# Mutating a nanobody against a Bradyrhizobium zinc- or iron-chelating domain-containing protein

Target sequence: MGTSDERQCGDCTLCCKVMAIEALAKPVGRWCTHCKPGRGCAIYAGRPAECEAFTCLWLADGLLDQRWKPSRSKLVVTTSEDGVEIRCDPGSPNAWRREPYAAEIRAWAEEGERNDMTVVVIIGQRMILVTPEHEFDLGIIGPDERIVRELDGTKVVGATVVRATELDATSDVGGARSTG

Starting nanobody, numbered sequentially along the chain: EVQLQASGGGFVQPGGSLRLSCAASGYTRGTFAMGWFRQAPGKEREFVSAIRFFLGPKTYYADSVKGRFTISRDNSKNTVYLQMNSLRAEDTATYYCAPVDVRTLRVAVEDYDYWGQGTQVTVSS

Folding the sequences together gives this model.
């Protein structure tokens, strides 16, 4: 058993740009003031709890190969309650459309449709829902907004944006599907 | 709300086979893997097998069942199966299905109210 196979961030700092950090009032898409891009976090040992708890999927999952390391791909892959989020460096907004990433994202969209999981590309605050047949560019999505899919069987035929409070109160109509 | 229904248990002689099924009534969003755990009387629950079905399928097995048990999923149904072959007395337990955290091979959600009663497998001469 090789104890030296553990992945580490090394010189990768992209999450310090693409992720919001509430404790530091750092918005998505802007470098954290404590980050030296390409070199690391100056306060790593004392970083906020939300940074300490965060692990990108490349670091955590052996199925994403070395091409997916965020410093190389310009993509930070994370998981959410609804599926997978691909957070693209706003400075390289087309990175997710280049191979091999485009092909793998399409494959994930096919898996997602079969499994009621979403695939979302996020560029700053802009969100694109990716399905096997469509890309639904939803524009800027605020923190109190949610994506609601319109389904025909398992296929996503539309997508809209609603306030999250409306889903909690009335989400049994036209919203996210439950296979219950 | 999500309810998971394990079924397919029974009495079987050593060397026999059973197929367990896990059906979900509802969907556990954010769960990329489902699997099986088992608990014999007086013992702690232990991991048996899991299947990851998003971001590339992968199967996981406890060493004690590898080569004898096969986990699978019907993609058109929200149903996971455990084919158990070459059953042994030590496989006797109540089998439960649950969402799995594949990094730790532990249950992803510790909420027995949603798991149901499990299904009994008894391997006896």
């Amino acid at each position: 058993m090789g104890t030296s196979d553990e992945r580490q961030c090394g010189d990768c700092t992209l999450c310090c740009k693409v992720m919001a950090i509430e404790a530091l009032a750092k918005p998505v898409g802007r470098w954290c003031t404590h980050c030296k891009p390409g070199r690391g976090c100056a306060i790593y040992a004392g970083r906020p709890a939300e940074c300490e708890a965060f692990t990108c999927l490349w670091l955590a999952d052996g199925l994403l190969d070395q091409r997916w390391k965020p410093s190389r791909s310009k993509l930070v892959v994370t998981t959410s309650e609804d599926g997978v989020e691909i957070r693209c460096d706003p400075g390289s907004p087309n990175a997710w459309r280049r191979e091999p990433y485009a092909a793998e994202i399409r494959a994930w969209a096919e898996e997602g449709e079969r499994n009621d999981m979403t695939v979302v590309v996020i560029i700053g605050q802009r969100m694109i829902l990716v399905t096997p047949e469509h890309e639904f560019d939803l524009g800027i999505i605020g923190p109190d907004e949610r994506i609601v899919r319109e389904l025909d069987g398992t296929k996503v035929v539309g997508a809209t944006v609603v306030r999250a409070t409306e889903l909690d109160a009335t989400s049994d109509v036209g919203g996210a599907r439950s296979t219950g | 709300e999500v309810q998971l229904q394990a079924s397919g248990g029974g009495f079987v002689q050593p060397g026999g086979s059973l197929r367990l099924s896990c059906a979900a009534s509802g969907y556990t969003r954010g769960t990329f893997a489902m699997g099986w755990f088992r608990q014999a009387p007086g013992k702690e629950r232990e991991f048996v097998s899991a299947i990851r079905f998003f971001l590339g399928p992968k199967t996981y097995y406890a060493d004690s069942v590898k080569g004898r048990f096969t986990i699978s999923r019907d993609n058109s149904k929200n149903t996971v199966y455990l084919q158990m072959n070459s059953l042994r007395a030590e496989d006797t337990a109540t089998y439960y299905c649950a969402p799995v955290d594949v990094r730790t091979l532990r249950v992803a959600v510790e909420d027995y109210d949603y798991w149901g009663q499990g299904t009994q497998v008894t391997v006896s001469s």

All structures and binding changes here are computed, with each outcome reflecting how a structure prediction model scores that variant's interface.

## Trial 1

The mutations are p.Arg29Lys/p.Phe32Tyr/p.Arg103Val. In CDR1, Arg29 rests on target Glu81, and Phe32 on target Thr79, Gly83 and Met117. Arg103 in CDR3 grazes target Ala60.

Computed binding is about unchanged, so the starting design remains the template. Lys29 adds a salt bridge to target Asp82, Tyr32 hydrogen-bonds to the target backbone at Ser80 and Gly83, and Val103 packs against Ala60, all without a net gain.

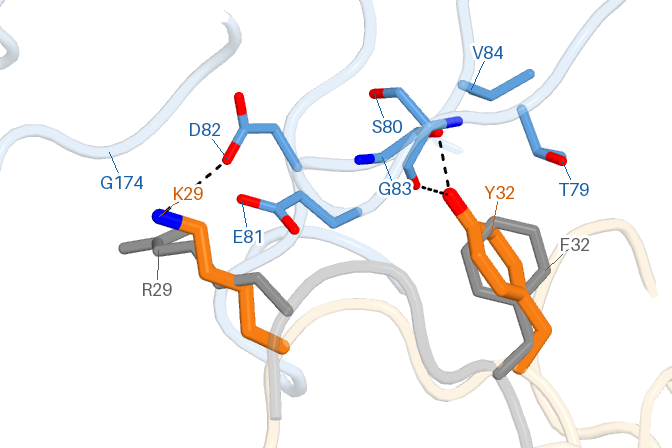
Mutations p.Arg29Lys/p.Phe32Tyr near target Thr79 to Val84, with old side chains gray, new ones orange and target residues blue. Dashes in these pictures mark polar contacts in a single prediction; some don't hold up in repeat predictions, and the text doesn't count them.

## Trial 2

With p.Tyr27Gln/p.Arg29Gly, CDR1 loses a tyrosine that has no stable target contact and the arginine lying on target Glu81.

The variant ranks about level with the template and is not kept. Gln27 finds no partner, Gly29 only brushes target Ser80 and Glu81, and binder Phe53 picks up target Met117. Neither original side chain seems essential here.

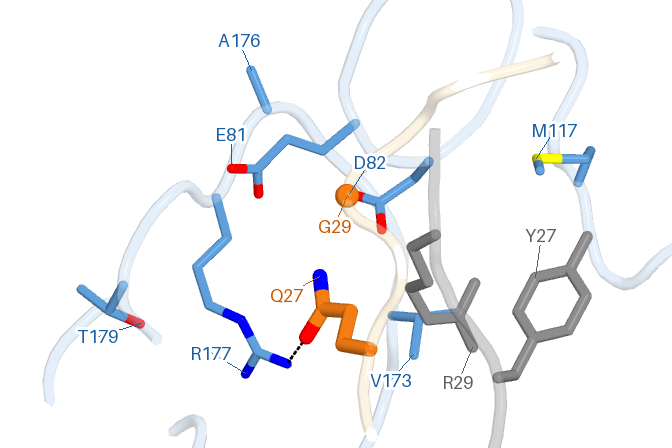
Mutations p.Tyr27Gln/p.Arg29Gly with target Glu81, Asp82 and Met117.

## Trial 3

Next is p.Thr28Arg/p.Arg29Lys/p.Pro57Val. Thr28 has no lasting contact, Arg29 lies on target Glu81, and Pro57 in CDR2 skims target Glu111.

Computed binding goes up, and this becomes the template. The contacts don't explain why: Arg28 has no steady partner, while Lys29 and Val57 only graze target Glu81 and Leu63, respectively. Removing proline might let CDR2 settle differently, but no mutation is isolated.

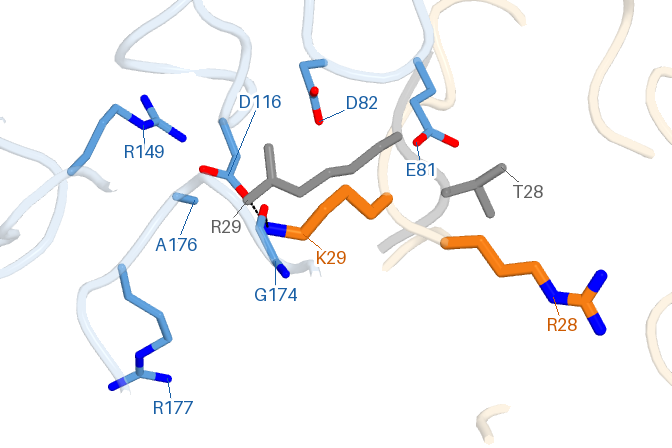
Mutations p.Thr28Arg/p.Arg29Lys near target Glu81, Asp82 and Asp116.

## Trial 4

In p.Phe53Ser/p.Arg103Tyr, the CDR2 phenylalanine being replaced lightly touches target Asn115, and the CDR3 arginine packs on target Ala60.

The pair is predicted to diminish binding sharply and is dropped. No reliable pose emerges, so new contacts can't be read. Phe53 may help shape CDR2 despite its slight contact, though Tyr103 could also be responsible.

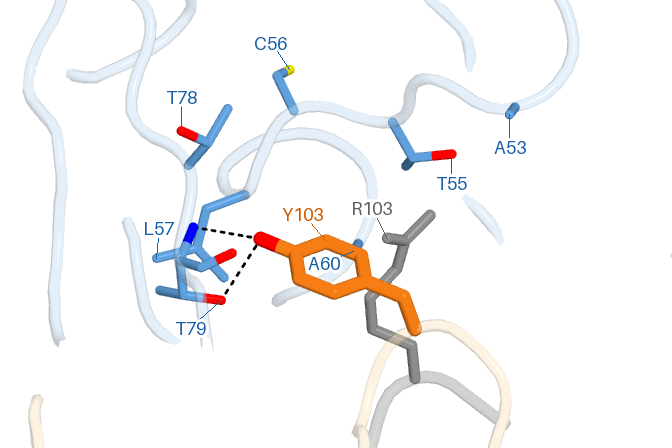
Mutation p.Arg103Tyr beside target Leu57, Ala60 and Thr79.

## Trial 5

Both mutations in p.Phe54Leu/p.Lys58Tyr fall in CDR2. Phe54 sits among target Gly83, Val84, Glu111, Gly112 and Met117. Lys58 forms a salt bridge with target Asp61 and leans on Leu63.

This variant is far inferior by the score, so the template stands. The model cannot place it with confidence. Leucine may not cover the surface that a flat ring does, but the change at 58 confounds that reading.

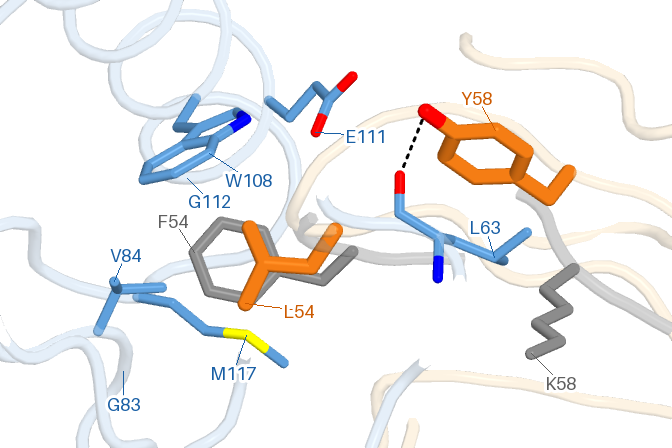
Mutations p.Phe54Leu/p.Lys58Tyr with target Leu63, Val84, Trp108 and Met117.

## Trial 6

The pair p.Phe54Asn/p.Leu105Asp replaces the same well-packed ring, along with a CDR3 leucine that has no consistent target contact.

The modelled interaction gets much weaker, with no dependable pose, and the pair is discarded. A small polar amide probably suits the nonpolar surface of target Val84 and Met117 poorly. Asp105 also brings negative charge toward an acidic site.

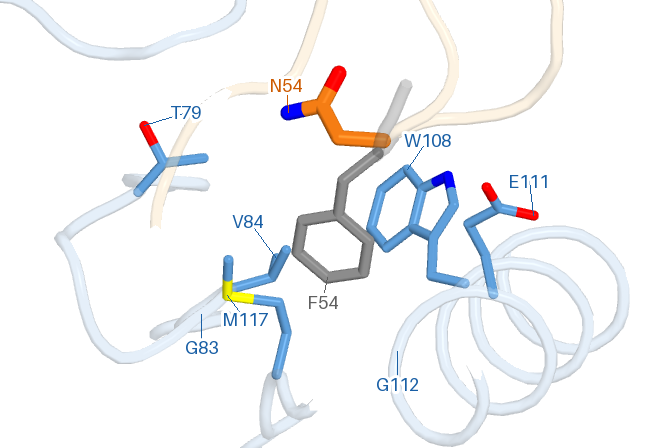
Mutation p.Phe54Asn among target Val84, Trp108, Gly112 and Met117.

## Trial 7

Here the change is p.Phe53Leu/p.Leu55Tyr. Phe53 grazes target Asn115. Leu55 packs against target Val84 and Trp108, and its backbone hydrogen-bonds to Glu111.

It ranks lower and is not carried forward. The pose is too uncertain to interpret, though tyrosine may be too bulky at 55, or the ring at 53 may be missed.

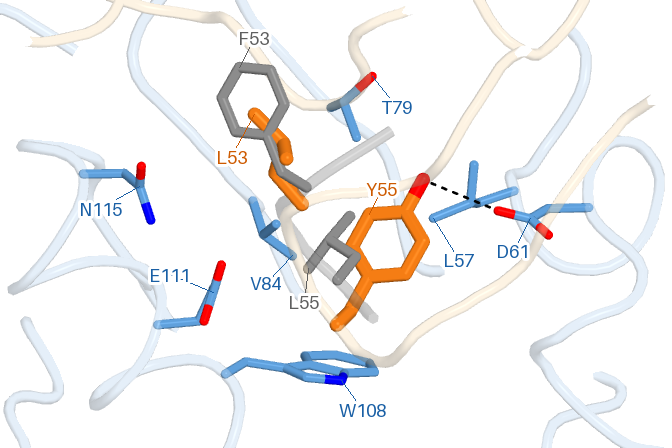
Mutations p.Phe53Leu/p.Leu55Tyr near target Val84, Trp108, Glu111 and Asn115.

## Trial 8

With p.Leu55Val/p.Lys58Gly, two CDR2 side chains shrink: the leucine on target Val84 and Trp108, and the lysine paired with target Asp61.

The modelled interaction gets stronger, making this the new template. Val55 contacts target Leu57 and Thr79 as well as Val84 and Trp108, while Gly58 just brushes Leu63. The backbone bonds from binder residues 55 and 56 to target Glu111 disappear, but Phe53 now packs on that glutamate and framework Arg73 forms a salt bridge with it. Binder Phe54 trades target Val84 for Trp108.

The smaller residues plausibly let the loop seat more snugly, outweighing the lost lysine salt bridge. Their separate shares are unknown.

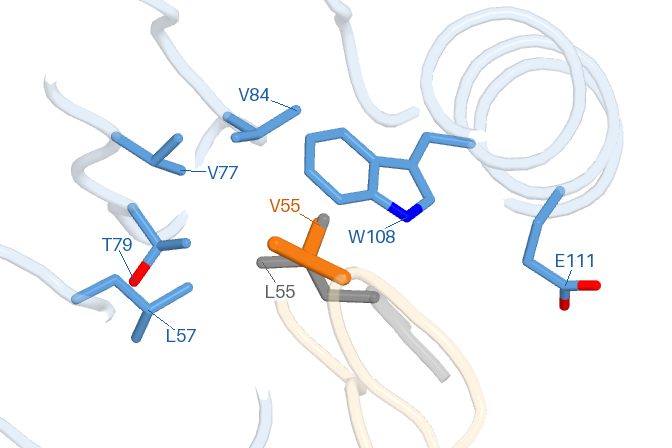
Mutation p.Leu55Val among target Leu57, Thr79, Val84 and Trp108.

## Trial 9

Now comes p.Phe54Leu/p.Val57Ala/p.Arg103Leu. Phe54 contacts target Gly83, Trp108, Glu111, Gly112 and Met117. Val57 grazes target Leu63, and Arg103 rests on target Asp61.

Computed binding goes down steeply, and the template is retained. Leu54 gains target Val84 but loses both glycines, Ala57 still grazes Leu63, and Leu103 moves to Ala60. Glycines leave a flat surface that an aromatic ring covers well, which could explain why every variant lacking Phe54 has suffered, although each carried other mutations.

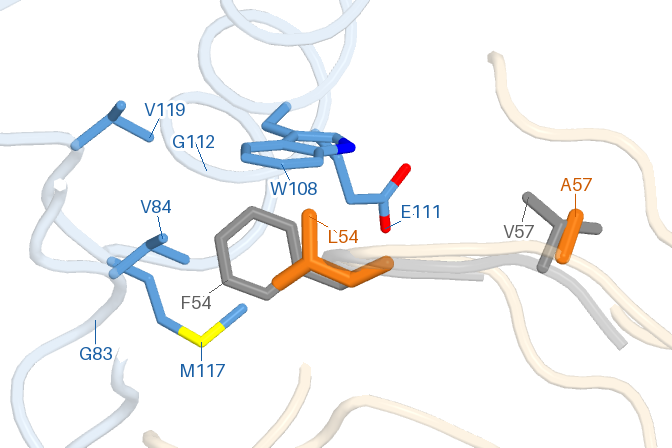
Mutations p.Phe54Leu/p.Val57Ala, shown with target Gly83, Trp108, Gly112 and Met117.

## Trial 10

The mutations p.Phe53Leu/p.Val55Gly replace the ring on target Glu111 and the valine nestled among target Leu57, Thr79, Val84 and Trp108.

The result ranks far lower, has no trustworthy pose and is set aside. Glycine would leave that hydrophobic pocket empty and loosen the loop, and losing Phe53 may add to the cost.

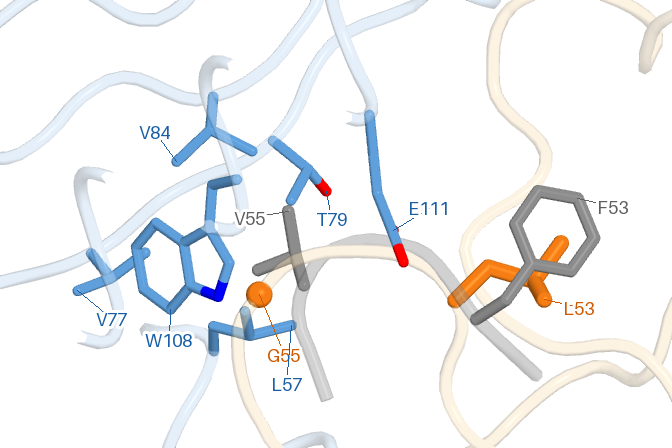
Mutations p.Phe53Leu/p.Val55Gly with target Leu57, Val84, Trp108 and Glu111.

## Trial 11

The single mutation p.Gly30Thr alters a CDR1 glycine whose backbone hydrogen-bonds to the backbone of target Glu81.

It is predicted to diminish binding greatly and is rejected. The pose shifts and that bond is lost, leaving Thr30 in faint contact with target Leu57, Ala60 and Thr79. Binder Phe32, Phe53 and Val55 lose target Met117, Glu111 and Leu57, respectively. The close backbone approach probably needs glycine's small size or its unusual backbone angles.

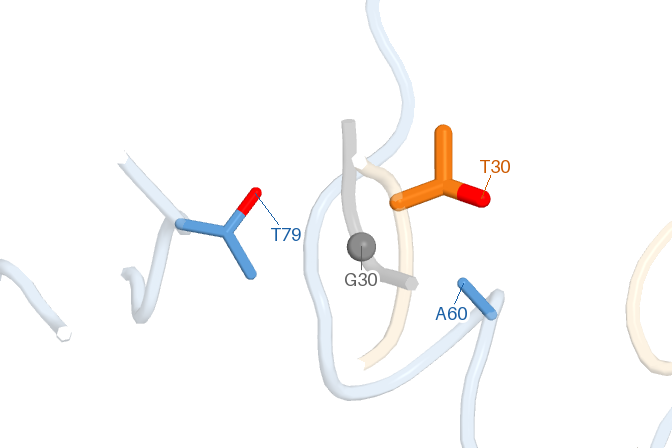
Mutation p.Gly30Thr with target Ala60 and Thr79, the old binder overlaid on the new pose.

## Trial 12

In p.Val55Trp/p.Val57Thr, the first valine fills the pocket beside target Trp108, and the second skims target Leu63.

By the score, the variant is much inferior, so nothing is kept. Trp55 retains the pocket contacts and adds hydrogen bonds to target Asp61 and, through its backbone, Glu111. Thr57 has no stable contact, and framework Asn78 loses its hydrogen bond to target Asn115. The bulky indole may prop the binder out of its preferred position despite the added bonds.

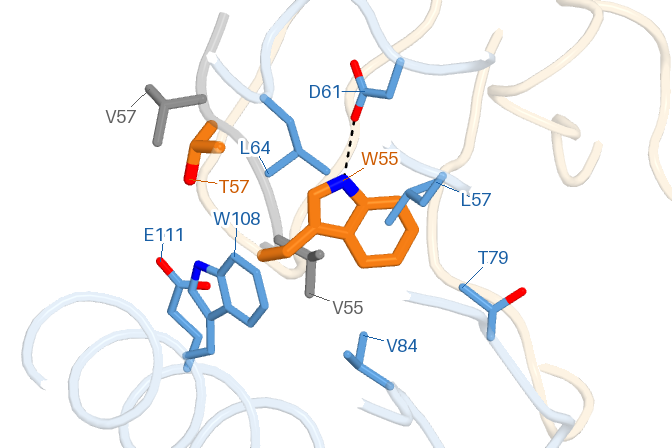
Mutations p.Val55Trp/p.Val57Thr near target Leu57, Asp61, Val84 and Trp108.

## Trial 13

Mutation p.Gly26Ile puts a side chain on a CDR1 position that only just reaches target Asn115.

It is predicted to boost binding and joins the template. Ile26 packs against Asn115, on the helix that also carries Glu111, while binder Phe54 loses target Gly83. The gain belongs to this one mutation and likely comes from filling space at the rim of the interface.

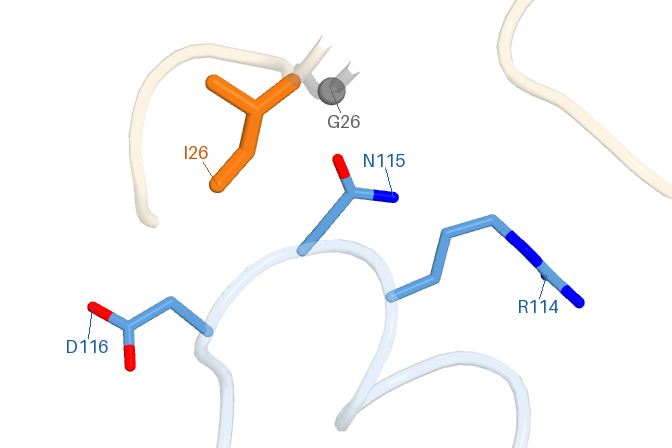
Mutation p.Gly26Ile beside target Arg114, Asn115 and Asp116.

## Trial 14

Three CDR1 neighbors change in p.Lys29Ile/p.Gly30Ala/p.Thr31Ser. Lys29 now forms a salt bridge with target Asp82, though it lies near the like charge of target Arg149. Gly30 bonds to the backbone of target Glu81, and Thr31 grazes target Met117.

The modelled interaction gets far weaker, and the template stays. The pose shifts: Ile29 and Ser31 have no steady partners, Ala30 brushes target Thr79, and binder Ile26 and Tyr27 come off target Asn115. Losing Gly30 is the leading suspect, since threonine there was enough to shift the pose.

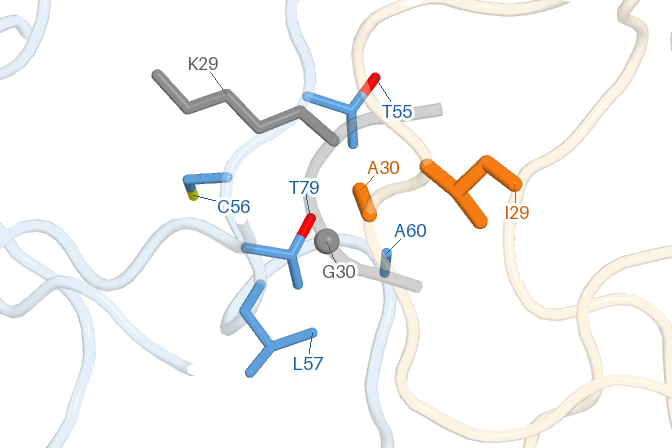
Mutations p.Lys29Ile/p.Gly30Ala with target Leu57, Ala60 and Thr79, the old binder overlaid on the new pose.

## Trial 15

The pair p.Ile26Lys/p.Gly58Val changes the isoleucine on target Asn115 and the glycine skimming target Leu63.

Computed binding goes down, and neither is adopted. Lys26 forms a salt bridge with target Asp116 and Val58 packs on Leu63, but binder Tyr27 loses its packing and backbone hydrogen bond to Asn115. An exposed salt bridge may be a poor trade for that fit, or valine may constrain CDR2.

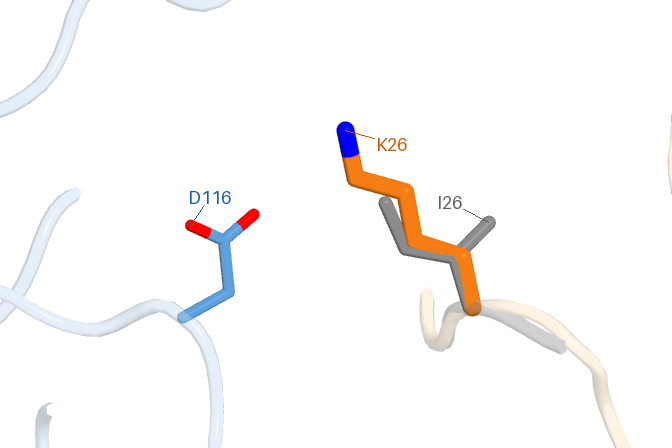
Mutation p.Ile26Lys with target Asp116, the old binder overlaid on the new pose.

## Trial 16

In p.Phe32Tyr/p.Val102Ile, the CDR1 ring lies on target Thr79, Gly83 and Met117, and the CDR3 valine lightly touches target Leu63.

This variant is superior by the score and becomes the template. Tyr32 keeps the packing and hydrogen-bonds to the target backbone at Ser80 and Gly83. The longer Ile102 packs against target Asp61 and Leu63. Both look like modest extensions of an existing fit. Tyr32 made the same bonds in trial 1 without a net gain, so it cannot be credited alone.

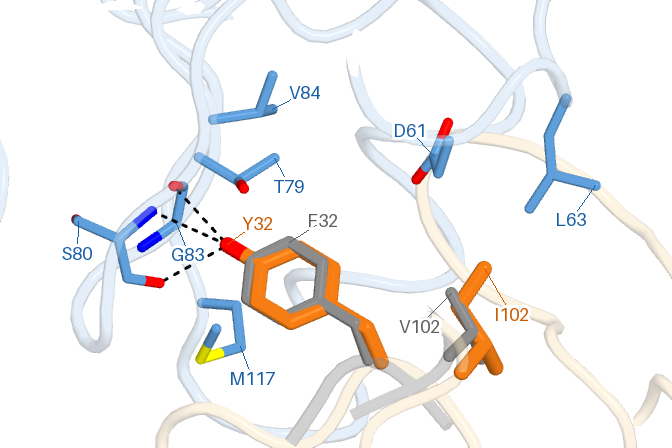
Mutations p.Phe32Tyr/p.Val102Ile with target Asp61, Leu63, Ser80 and Gly83.

## Trial 17

The mutations p.Val55Leu/p.Val57Pro restore two starting residues. Val55 occupies the pocket beside target Trp108, and Val57 grazes target Leu63.

The variant ranks much lower and is dropped. Leu55 regains its backbone bond to target Glu111 but lacks valine's contacts with Leu57 and Thr79. Pro57 has no steady contact, and binder Ile26 and Tyr27 leave target Asn115. The fit of CDR2 seems to affect how CDR1 lands.

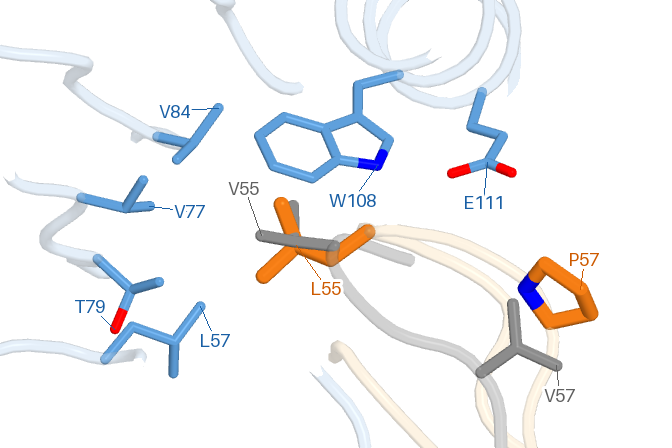
Mutations p.Val55Leu/p.Val57Pro, shown with target Leu57, Thr79, Val84 and Trp108.

## Trial 18

With p.Phe53Ile/p.Val55Leu, the ring on target Glu111 is replaced along with the pocket valine.

Computed binding goes down heavily, leaving the template in place. Ile53 only brushes target Glu111 and Asn115, and Leu55 again misses target Leu57 and Thr79. Binder Tyr27 loses target Asn115, and framework Asn78 loses target Arg114. The repeated pattern suggests that leucine seats the loop less well than valine, though Ile53 may contribute.

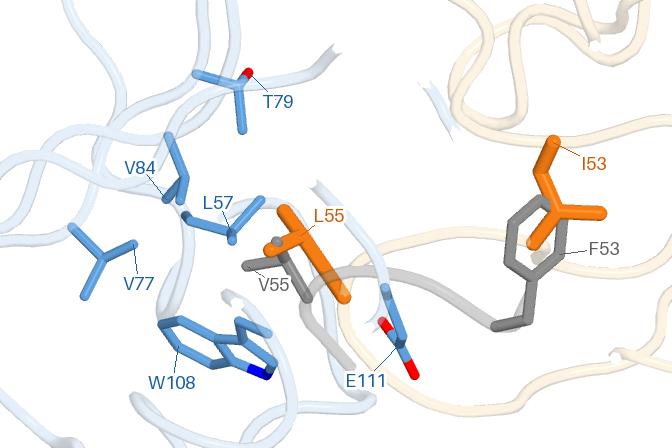
Mutations p.Phe53Ile/p.Val55Leu near target Leu57, Thr79, Trp108 and Glu111.

## What the predictions favor

The best design comes from trial 16 and carries p.Gly26Ile/p.Thr28Arg/p.Arg29Lys/p.Phe32Tyr/p.Leu55Val/p.Pro57Val/p.Lys58Gly/p.Val102Ile. It ranks far higher than the start, with a confidently predicted interface.

Final sequence: EVQLQASGGGFVQPGGSLRLSCAASIYRKGTYAMGWFRQAPGKEREFVSAIRFFVGVGTYYADSVKGRFTISRDNSKNTVYLQMNSLRAEDTATYYCAPVDIRTLRVAVEDYDYWGQGTQVTVSS

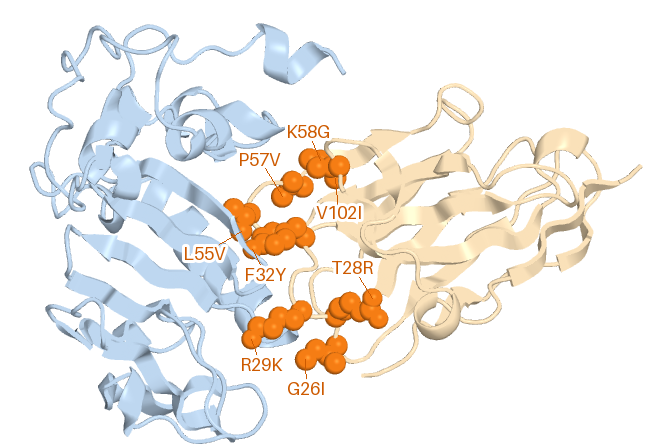
The whole final complex, with the target pale blue, the binder pale orange and side chains that differ from the start as orange spheres.

The predictions favor a hydrophobic CDR2 tip: Phe53 on target Glu111, Phe54 across target Trp108, Gly112 and Met117, and a compact Val55 among target Leu57, Thr79, Val84 and Trp108. Valine at 57 and glycine at 58 accompany the best fit.

In CDR1, they favor Gly30 against the backbone of target Glu81, an aromatic at 32 (tyrosine adds bonds to the target backbone), and Ile26 with Tyr27 on target Asn115. In CDR3, Ile102 covers target Asp61 and Leu63. Positive binder residues meet the acidic surroundings: Lys29 pairs with target Asp82 and Asp116, Arg52 with Asp61, and Arg73 with Glu111.

The changes to avoid are a side chain at binder position 30, loss of the rings at 53 or 54, and a larger or absent side chain at 55. Only the first was tested alone. An extra hydrogen bond or salt bridge is not predicted to pay off when it comes at the cost of the packing around target Trp108 and Asn115.